Scientist: A phenylalanine on a strand of thiamine-phosphate pyrophosphorylase lies at the centre of the site our nanobody faces.

The target sequence is: MHLPASKIDYIKEAKRAKLFVIVSTHNEEEMKRAQRAGADMITYSPIFPTPNKGVPKGVKSLRKIVCKSKIPVIALGGIVTKRHIHKIKAARAAGFASIRYFVSPL

The starting nanobody is: QVQLVESGGGLVQTGGSLRLSCAASGRTSGLNAIGWFRQAPGKEREFVSSINLREGFTFYANSVKGRFTISRDNAKNTVYLQMNSLKAEDTAVYYCAALEGPIQWSNSPRLYAYWGQGTQVTVSS

This is the structural model for those sequences.
């Protein structure tokens, strides 16, 4: 999913309906647009290597986004190890998601 | 649809210990994590600790790391918060909260779907 300029009005409309809005973002420009439109949170992805998702952003980029964002940032993409989780916390993300590849070390 | 009930709060001296319990009941199979938030008077609710219910990963706020330990009883839907070396700044209402969906951890209370009623912890000198 992407956030073209036509989707900004959808965010504002959802907030008028008192919905909790999380916006998927992939760069600083998208983060700033989502924040200005009234999003409650953003995701920032992909942080680590993720199949078919292009070049990963890395933890340094995540830290920069977190520092600049006035709304909570959820890390997403390639988070599959305890080391990844430690790096996400060190970047001060407000949380993380693992949709498919977060596997218990049984 | 999920109920969370806290217990174990009370009055304790600085340097003392308390153990909080959070019992979860209802349709708990959809929960990813159970954790603790606290709220002091005039302050916002803040993250304390959480544990992932499938993988057992634990998370701590920097202010409690090394003093608090979160654990889980696998035979019961119960999560414990062992609070050691308590300080006056730990005085707050402590809330148990549960996280649903794909998010494995968050320090934002707005992502937690279920909340307990809260239990008071008071640390006196």
């Amino acid at each position: 999913m992407h956030l073209p300029a036509s989707k900004i009005d959808y965010i504002k409309e959802a907030k008028r309906a008192k919905l909790f809005v999380i916006v998927s973002t992939h760069n600083e420009e998208e983060m700033k647009r989502a924040q200005r439109a009234g999003a409650d949170m953003i995701t920032y992805s992909p942080i680590f290597p993720t199949p078919n998702k292009g070049v990963p952003k890395g933890v340094k980029s995540l830290r920069k986004i977190v520092c600049k964002s006035k709304i909570p940032v959820i890390a997403l993409g390639g988070i599959v190890t305890k080391r990844h989780i430690h790096k996400i916390k060190a970047a001060r993300a407000a949380g993380f998601a693992s949709i498919r590849y977060f596997v218990s070390p049984l | 649809q999920v109920q969370l009930v806290e217990s174990g709060g009370g009055l304790v001296q600085t340097g003392g210990s308390l153990r909080l319990s959070c019992a979860a009941s209802g349709r708990t199979s959809g929960l990813n994590a159970i954790g603790w938030f606290r709220q002091a008077p005039g302050k916002e609710r803040e993250f304390v600790s959480s544990i992932n219910l499938r993988e057992g990963f634990t998370f701590y706020a920097n202010s409690v790391k090394g003093r608090f330990t979160i654990s889980r009883d696998n035979a019961k839907n119960t999560v414990y918060l062992q609070m050691n070396s308590l300080k006056a700044e730990d005085t707050a209402v402590y809330y148990c909260a549960a996280l649903e969906g794909p998010i494995q951890w968050s320090n934002s209370p707005r992502l937690y779907a279920y909340w307990g009623q809260g239990t008071q912890v008071t640390v006196s000198s």

With each chain numbered sequentially, rather than by an antibody scheme, how do they meet?

Colleague: All the structures and binding outcomes here are computed, not measured. That phenylalanine is target F96. The binder's CDR3 pairs its backbone with target A94, F96 and S98 and reaches F20 and M41. CDR2 rests against target K82, I85, K89, F96 and F102. Each trial modifies the template, meaning the best design so far.

Scientist: What does E55Y+P102N do?

Colleague: Predicted affinity rises, and both changes enter the template. In CDR2, Y55 still lies against target F102, gives up S104 and gains a hydrogen bond to the Y101 backbone. In CDR3, N102 keeps the backbone bond to target S98 and adds contact with I99, while binder W105 loses target K89. Either change could supply the benefit.

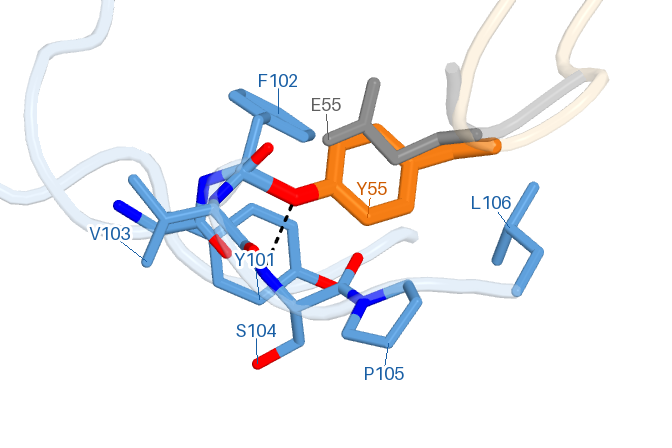
E55Y beside target Y101, F102 and S104, with the old side chain gray, the new one orange and target residues blue. Each close-up shows one of several predicted models, with close polar atoms joined by dashes; the text follows the consensus of the predictions, so the two can differ.

Scientist: And F59W+N102Q?

Colleague: Predicted binding is essentially unchanged, so the template stays. In CDR2, W59 covers target I85, K89 and F96 as phenylalanine does, and Q102 retains target S98 and I99. The binder's T58 backbone gains a hydrogen bond to target K89, but the larger side chains find no new partners.

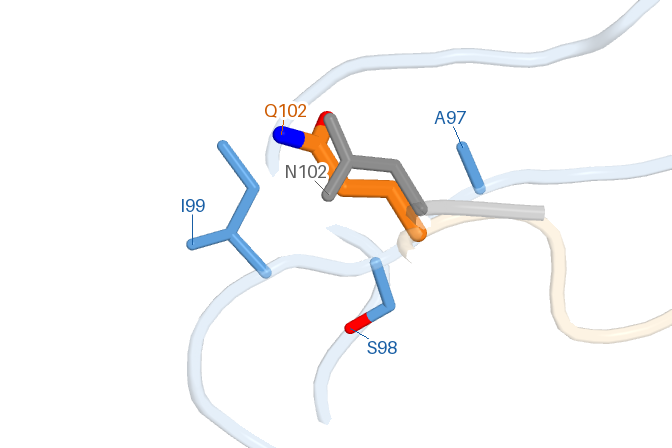
N102Q near target A97, S98 and I99.

Scientist: How does W105Y+N107E fare in CDR3?

Colleague: It scores far below the template. The backbone bonds to target F96 and A94 survive, but Y105 loses tryptophan's contact with target A93 and A94, and E107 no longer nestles against A94. Backbone pairing seems to need close packing around it, though the two changes are not separated.

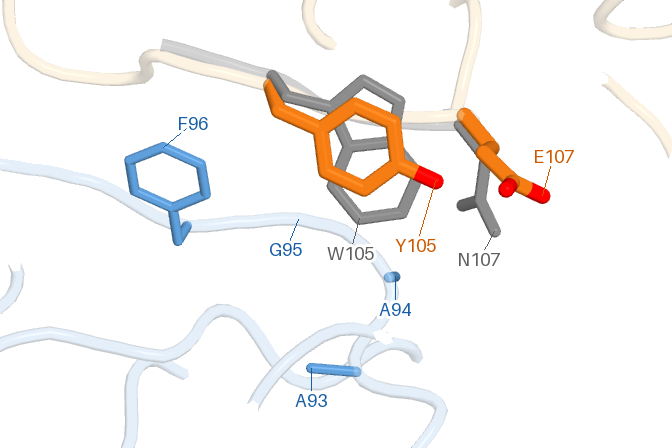
W105Y+N107E along target A93, A94, G95 and F96.

Scientist: What about N107D+R110G?

Colleague: Predicted binding is reduced. D107 preserves the contacts with target A94, but G110, further along CDR3, only grazes target F20, and binder Q104 loses target F102. Arginine's long side chain can lie across an aromatic ring, so removing it may be costly; so may the new charge at 107.

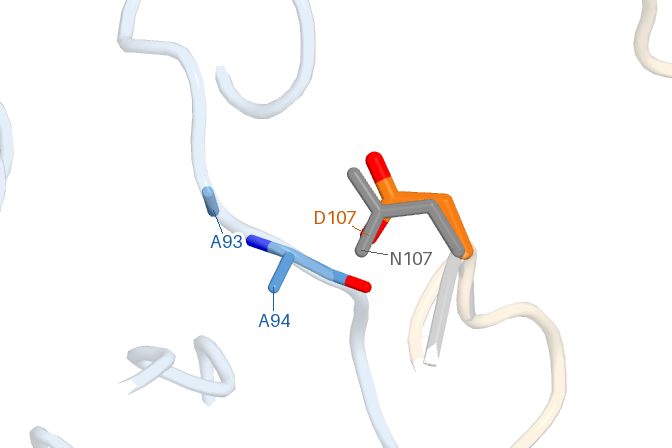
N107D beside target A93 and A94.

Scientist: What happens with G56F+W105H?

Colleague: The pair is predicted to destabilize the complex greatly, and the nanobody sits differently. F56 in CDR2 meets target F96, where glycine has no lasting contact. H105 leaves the target's A93 to F96 stretch, backbone bond included, for F20. A smaller, more polar ring may be unable to anchor the loop as tryptophan does.

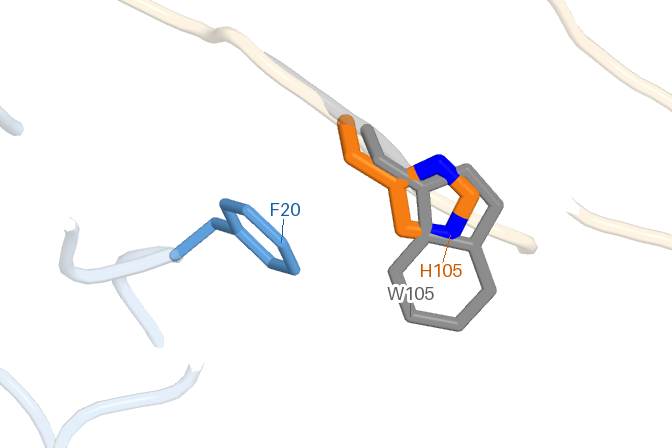
W105H near target F20, with the old binder laid onto the new pose.

Scientist: And R54Y+G56M, both in CDR2?

Colleague: It scores about level with the template and is not kept. Position 54 trades a glancing contact with target F102 for one with R100, and M56, like glycine, finds no steady partner. Binder Y55 gains target V103 while Q104 loses target F102. Both changed positions appear peripheral.

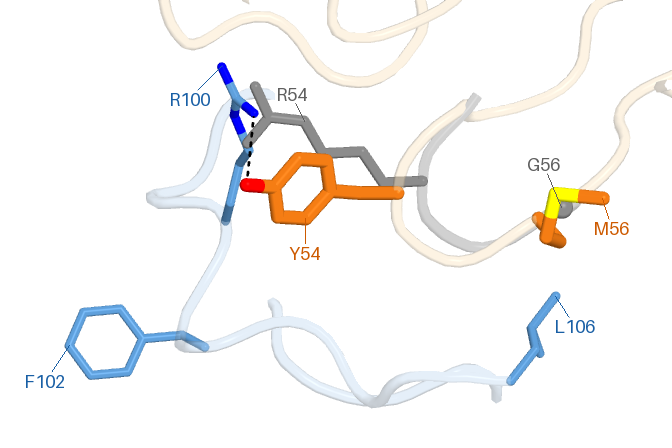
R54Y+G56M with target R100, F102 and L106.

Scientist: What does Y55P+G56F give?

Colleague: Predicted affinity holds about steady, and the template remains. P55 rests against target Y101 and F102 without tyrosine's hydrogen bond, while F56 just brushes target K82. Binder Q104 gains target A97, but N102 loses its bond to target S98, and L111 loses target I74. Since G56F is tolerated here, W105H is the likelier cause of the earlier drop.

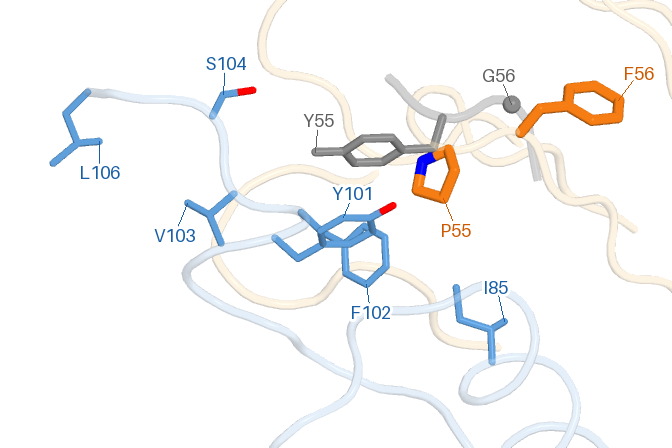
Y55P+G56F near target I85, Y101 and F102.

Scientist: How about F59W+Q104H?

Colleague: Predicted affinity falls. W59 keeps the same partners, and H104 in CDR3 retains glutamine's contacts with target F96 and F102 while adding packing against A97 and S98 and a hydrogen bond to the S98 backbone. These contacts do not explain the loss. F59W is tolerated alongside N102Q, which casts suspicion on histidine.

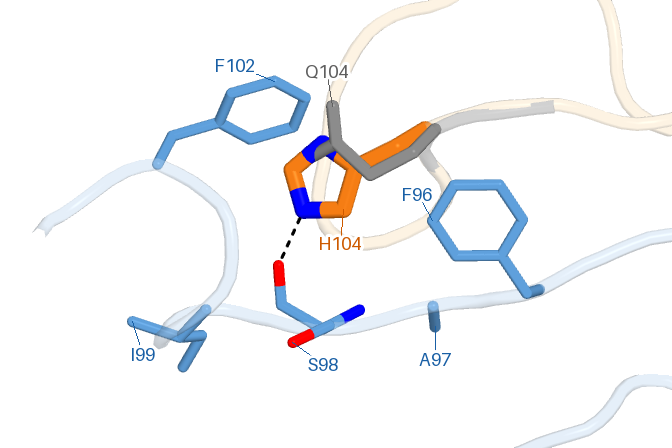
Q104H among target F96, A97, S98 and F102.

Scientist: What comes of S106T+L111I in CDR3?

Colleague: Predicted binding is about the same, so neither is carried forward. Threonine has a hydroxyl like serine's and keeps the hydrogen bond to the target A94 backbone. I111 stays on target M41 and exchanges I74 for F20, all hydrophobic partners. Binder Y55 and Q104 both lose their packing against target F102, with no evident net cost.

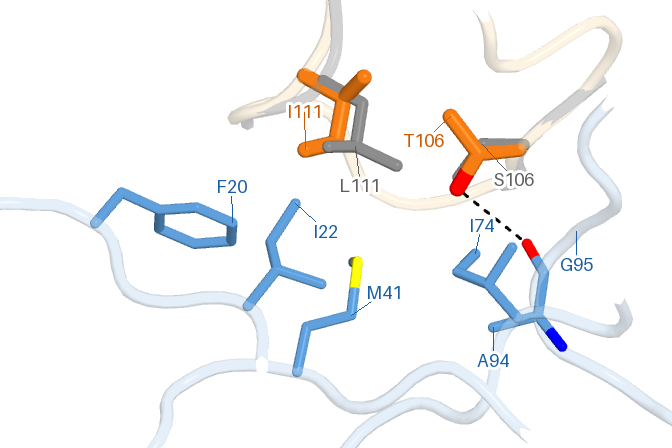
S106T+L111I with target F20, M41, I74 and A94.

Scientist: And N102G+N107T?

Colleague: That trial scores below the template. The backbone bonds persist, but G102 has no side chain to lay against target I99, and T107 loses the packing on target A94. Thinner packing is a plausible cause, and glycine may also loosen the loop.

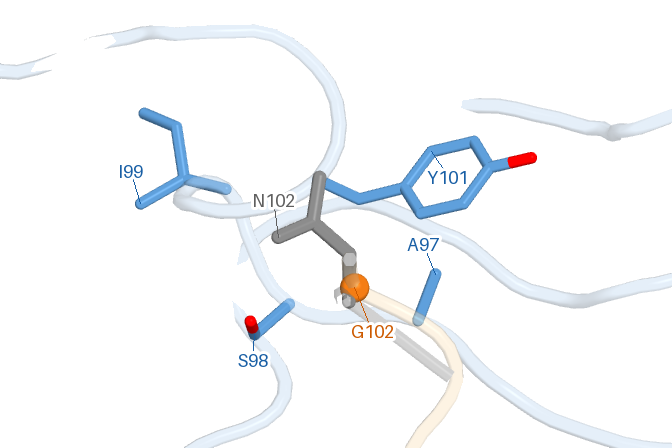
N102G beside target S98 and I99.

Scientist: What is the effect of S106D+S108E?

Colleague: Predicted binding is sharply reduced, and no reliable arrangement of the complex emerges. In the template, S106 bonds to the target A94 backbone, and S108, also in CDR3, skims target M41 and A94. Charged aspartate cannot donate a hydrogen bond as serine can, which might matter, but there are no trustworthy new contacts to check.

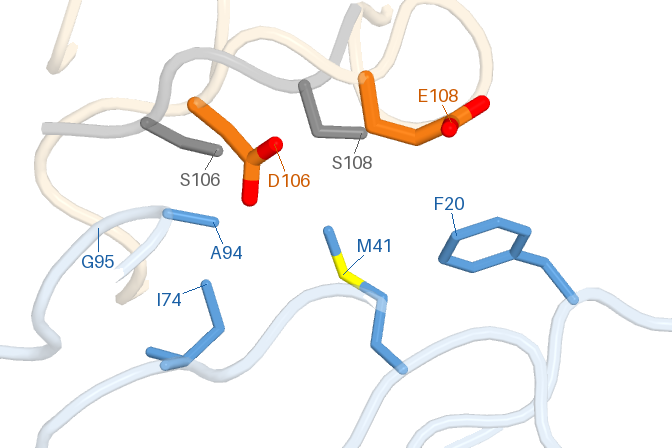
S106D+S108E with target M41, A94 and G95.

Scientist: How does Y55G+S106N do?

Colleague: It scores far below the template, with the nanobody's placement uncertain. Glycine removes the side chain that meets target Y101 and F102, and asparagine replaces the small hydroxyl facing target A94 with a bulkier amide. This trial alone cannot apportion the loss.

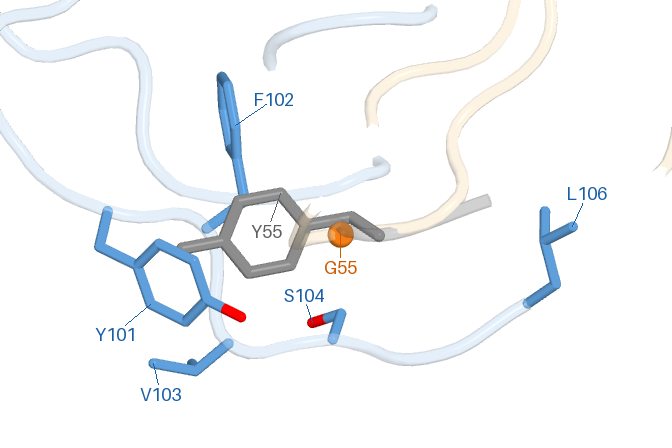
Y55G near target Y101, F102 and V103.

Scientist: What about N52H+S108D?

Colleague: The pair is predicted to stabilize the complex and joins the template. D108 now sits against target M41, which serine only skims, while position 52 in CDR2 has no steady contact before or after. Binder L111 shifts from target I74 to F20, and Y55 loses target F102. A closer fit around M41 may help, but an indirect effect of H52 is also possible.

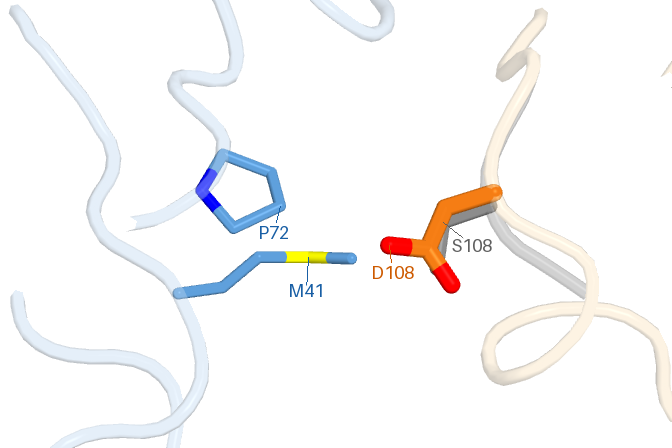
S108D beside target M41 and P72.

Scientist: And I103Y+S106F?

Colleague: Predicted affinity falls steeply, leaving no dependable pose. In the template's CDR3, I103 lightly touches target I74, F96 and A97, and S106 bonds to A94. Aromatic rings here may crowd the paired backbones, and phenylalanine has no hydroxyl to preserve that bond.

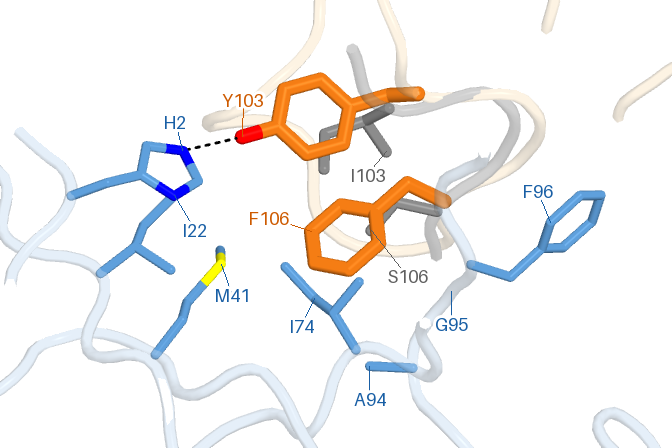
I103Y+S106F among target I74, A94 and F96.

Scientist: What does S106D+L111V do?

Colleague: It is predicted to destabilize the complex severely, again without a credible placement. Valine shortens the side chain that covers target F20 and M41, and aspartate removes the hydroxyl directed at target A94. Every trial lacking that hydroxyl fares this way, which implicates position 106, although it never changes alone.

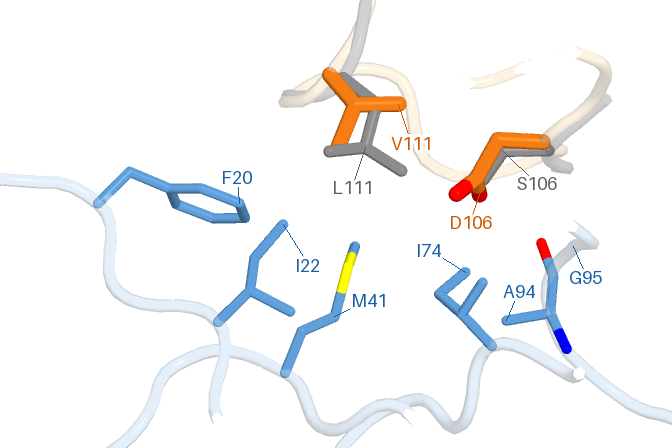
S106D+L111V laid onto the earlier design's pose, near target F20, M41 and A94.

Scientist: How does Y55G+F59I fare?

Colleague: Predicted binding is improved, and both changes are kept. Y55 has no steady contact in this template, and neither does G55. I59 holds target K89 but releases I85 and F96. Binder F57 picks up F96, while the Y60 backbone and N62, both in the binder's framework, form hydrogen bonds to K89. The smaller residues may let CDR2 and the adjoining framework settle closer, but neither earns the credit alone.

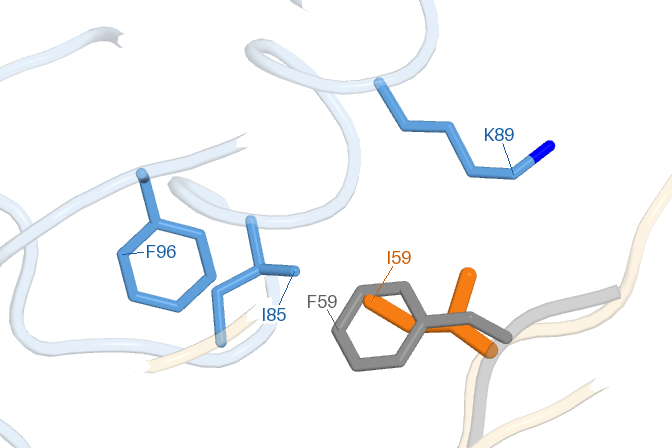
F59I beside target I85, K89 and F96.

Scientist: Which design is best overall?

Colleague: That one, which scores far above the start and has a confidently predicted interface. It carries N52H+E55G+F59I+P102N+S108D, and in its final model H52 lies against target F102.

Its sequence is: QVQLVESGGGLVQTGGSLRLSCAASGRTSGLNAIGWFRQAPGKEREFVSSIHLRGGFTIYANSVKGRFTISRDNAKNTVYLQMNSLKAEDTAVYYCAALEGNIQWSNDPRLYAYWGQGTQVTVSS

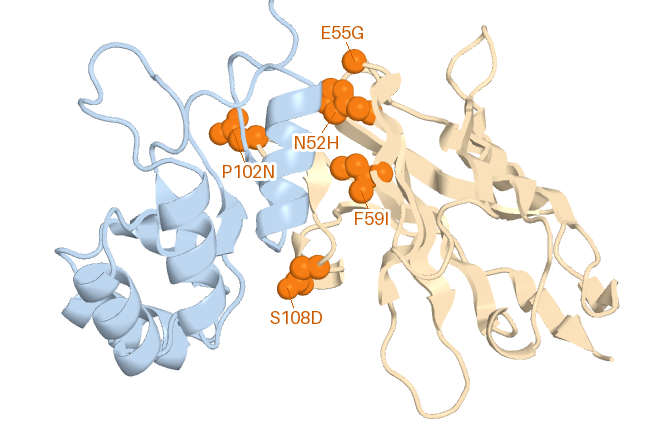
The whole final complex, with the target pale blue, the binder pale orange and side chains that differ from the start as orange spheres.

Scientist: So what does this target want from a binder?

Colleague: The predictions favor a CDR3 whose backbone, at positions 102, 104, 105 and 107, pairs with target S98, F96 and A94, with snug side chains around it. Because the changes come in pairs, individual preferences are inferences. They point to tryptophan's broad ring at binder 105, a small hydroxyl residue, serine or threonine, at 106, glutamine at 104 and asparagine at 107. Binder D108, the long R110 and a hydrophobic leucine or isoleucine at 111 suit the patch around target F20 and M41.

On the CDR2 side, the favored design lays aromatic F57 across target K82, I85, F96 and F102, and surrounds target K89 with I59 packing and framework hydrogen bonds. Binder positions 54 to 56 appear permissive. The predictions argue against shrinking W105, putting an acid, amide or aromatic ring at 106, or stripping 102 or 110 to glycine, and extra contacts, as with H104, do not by themselves mean better predicted binding.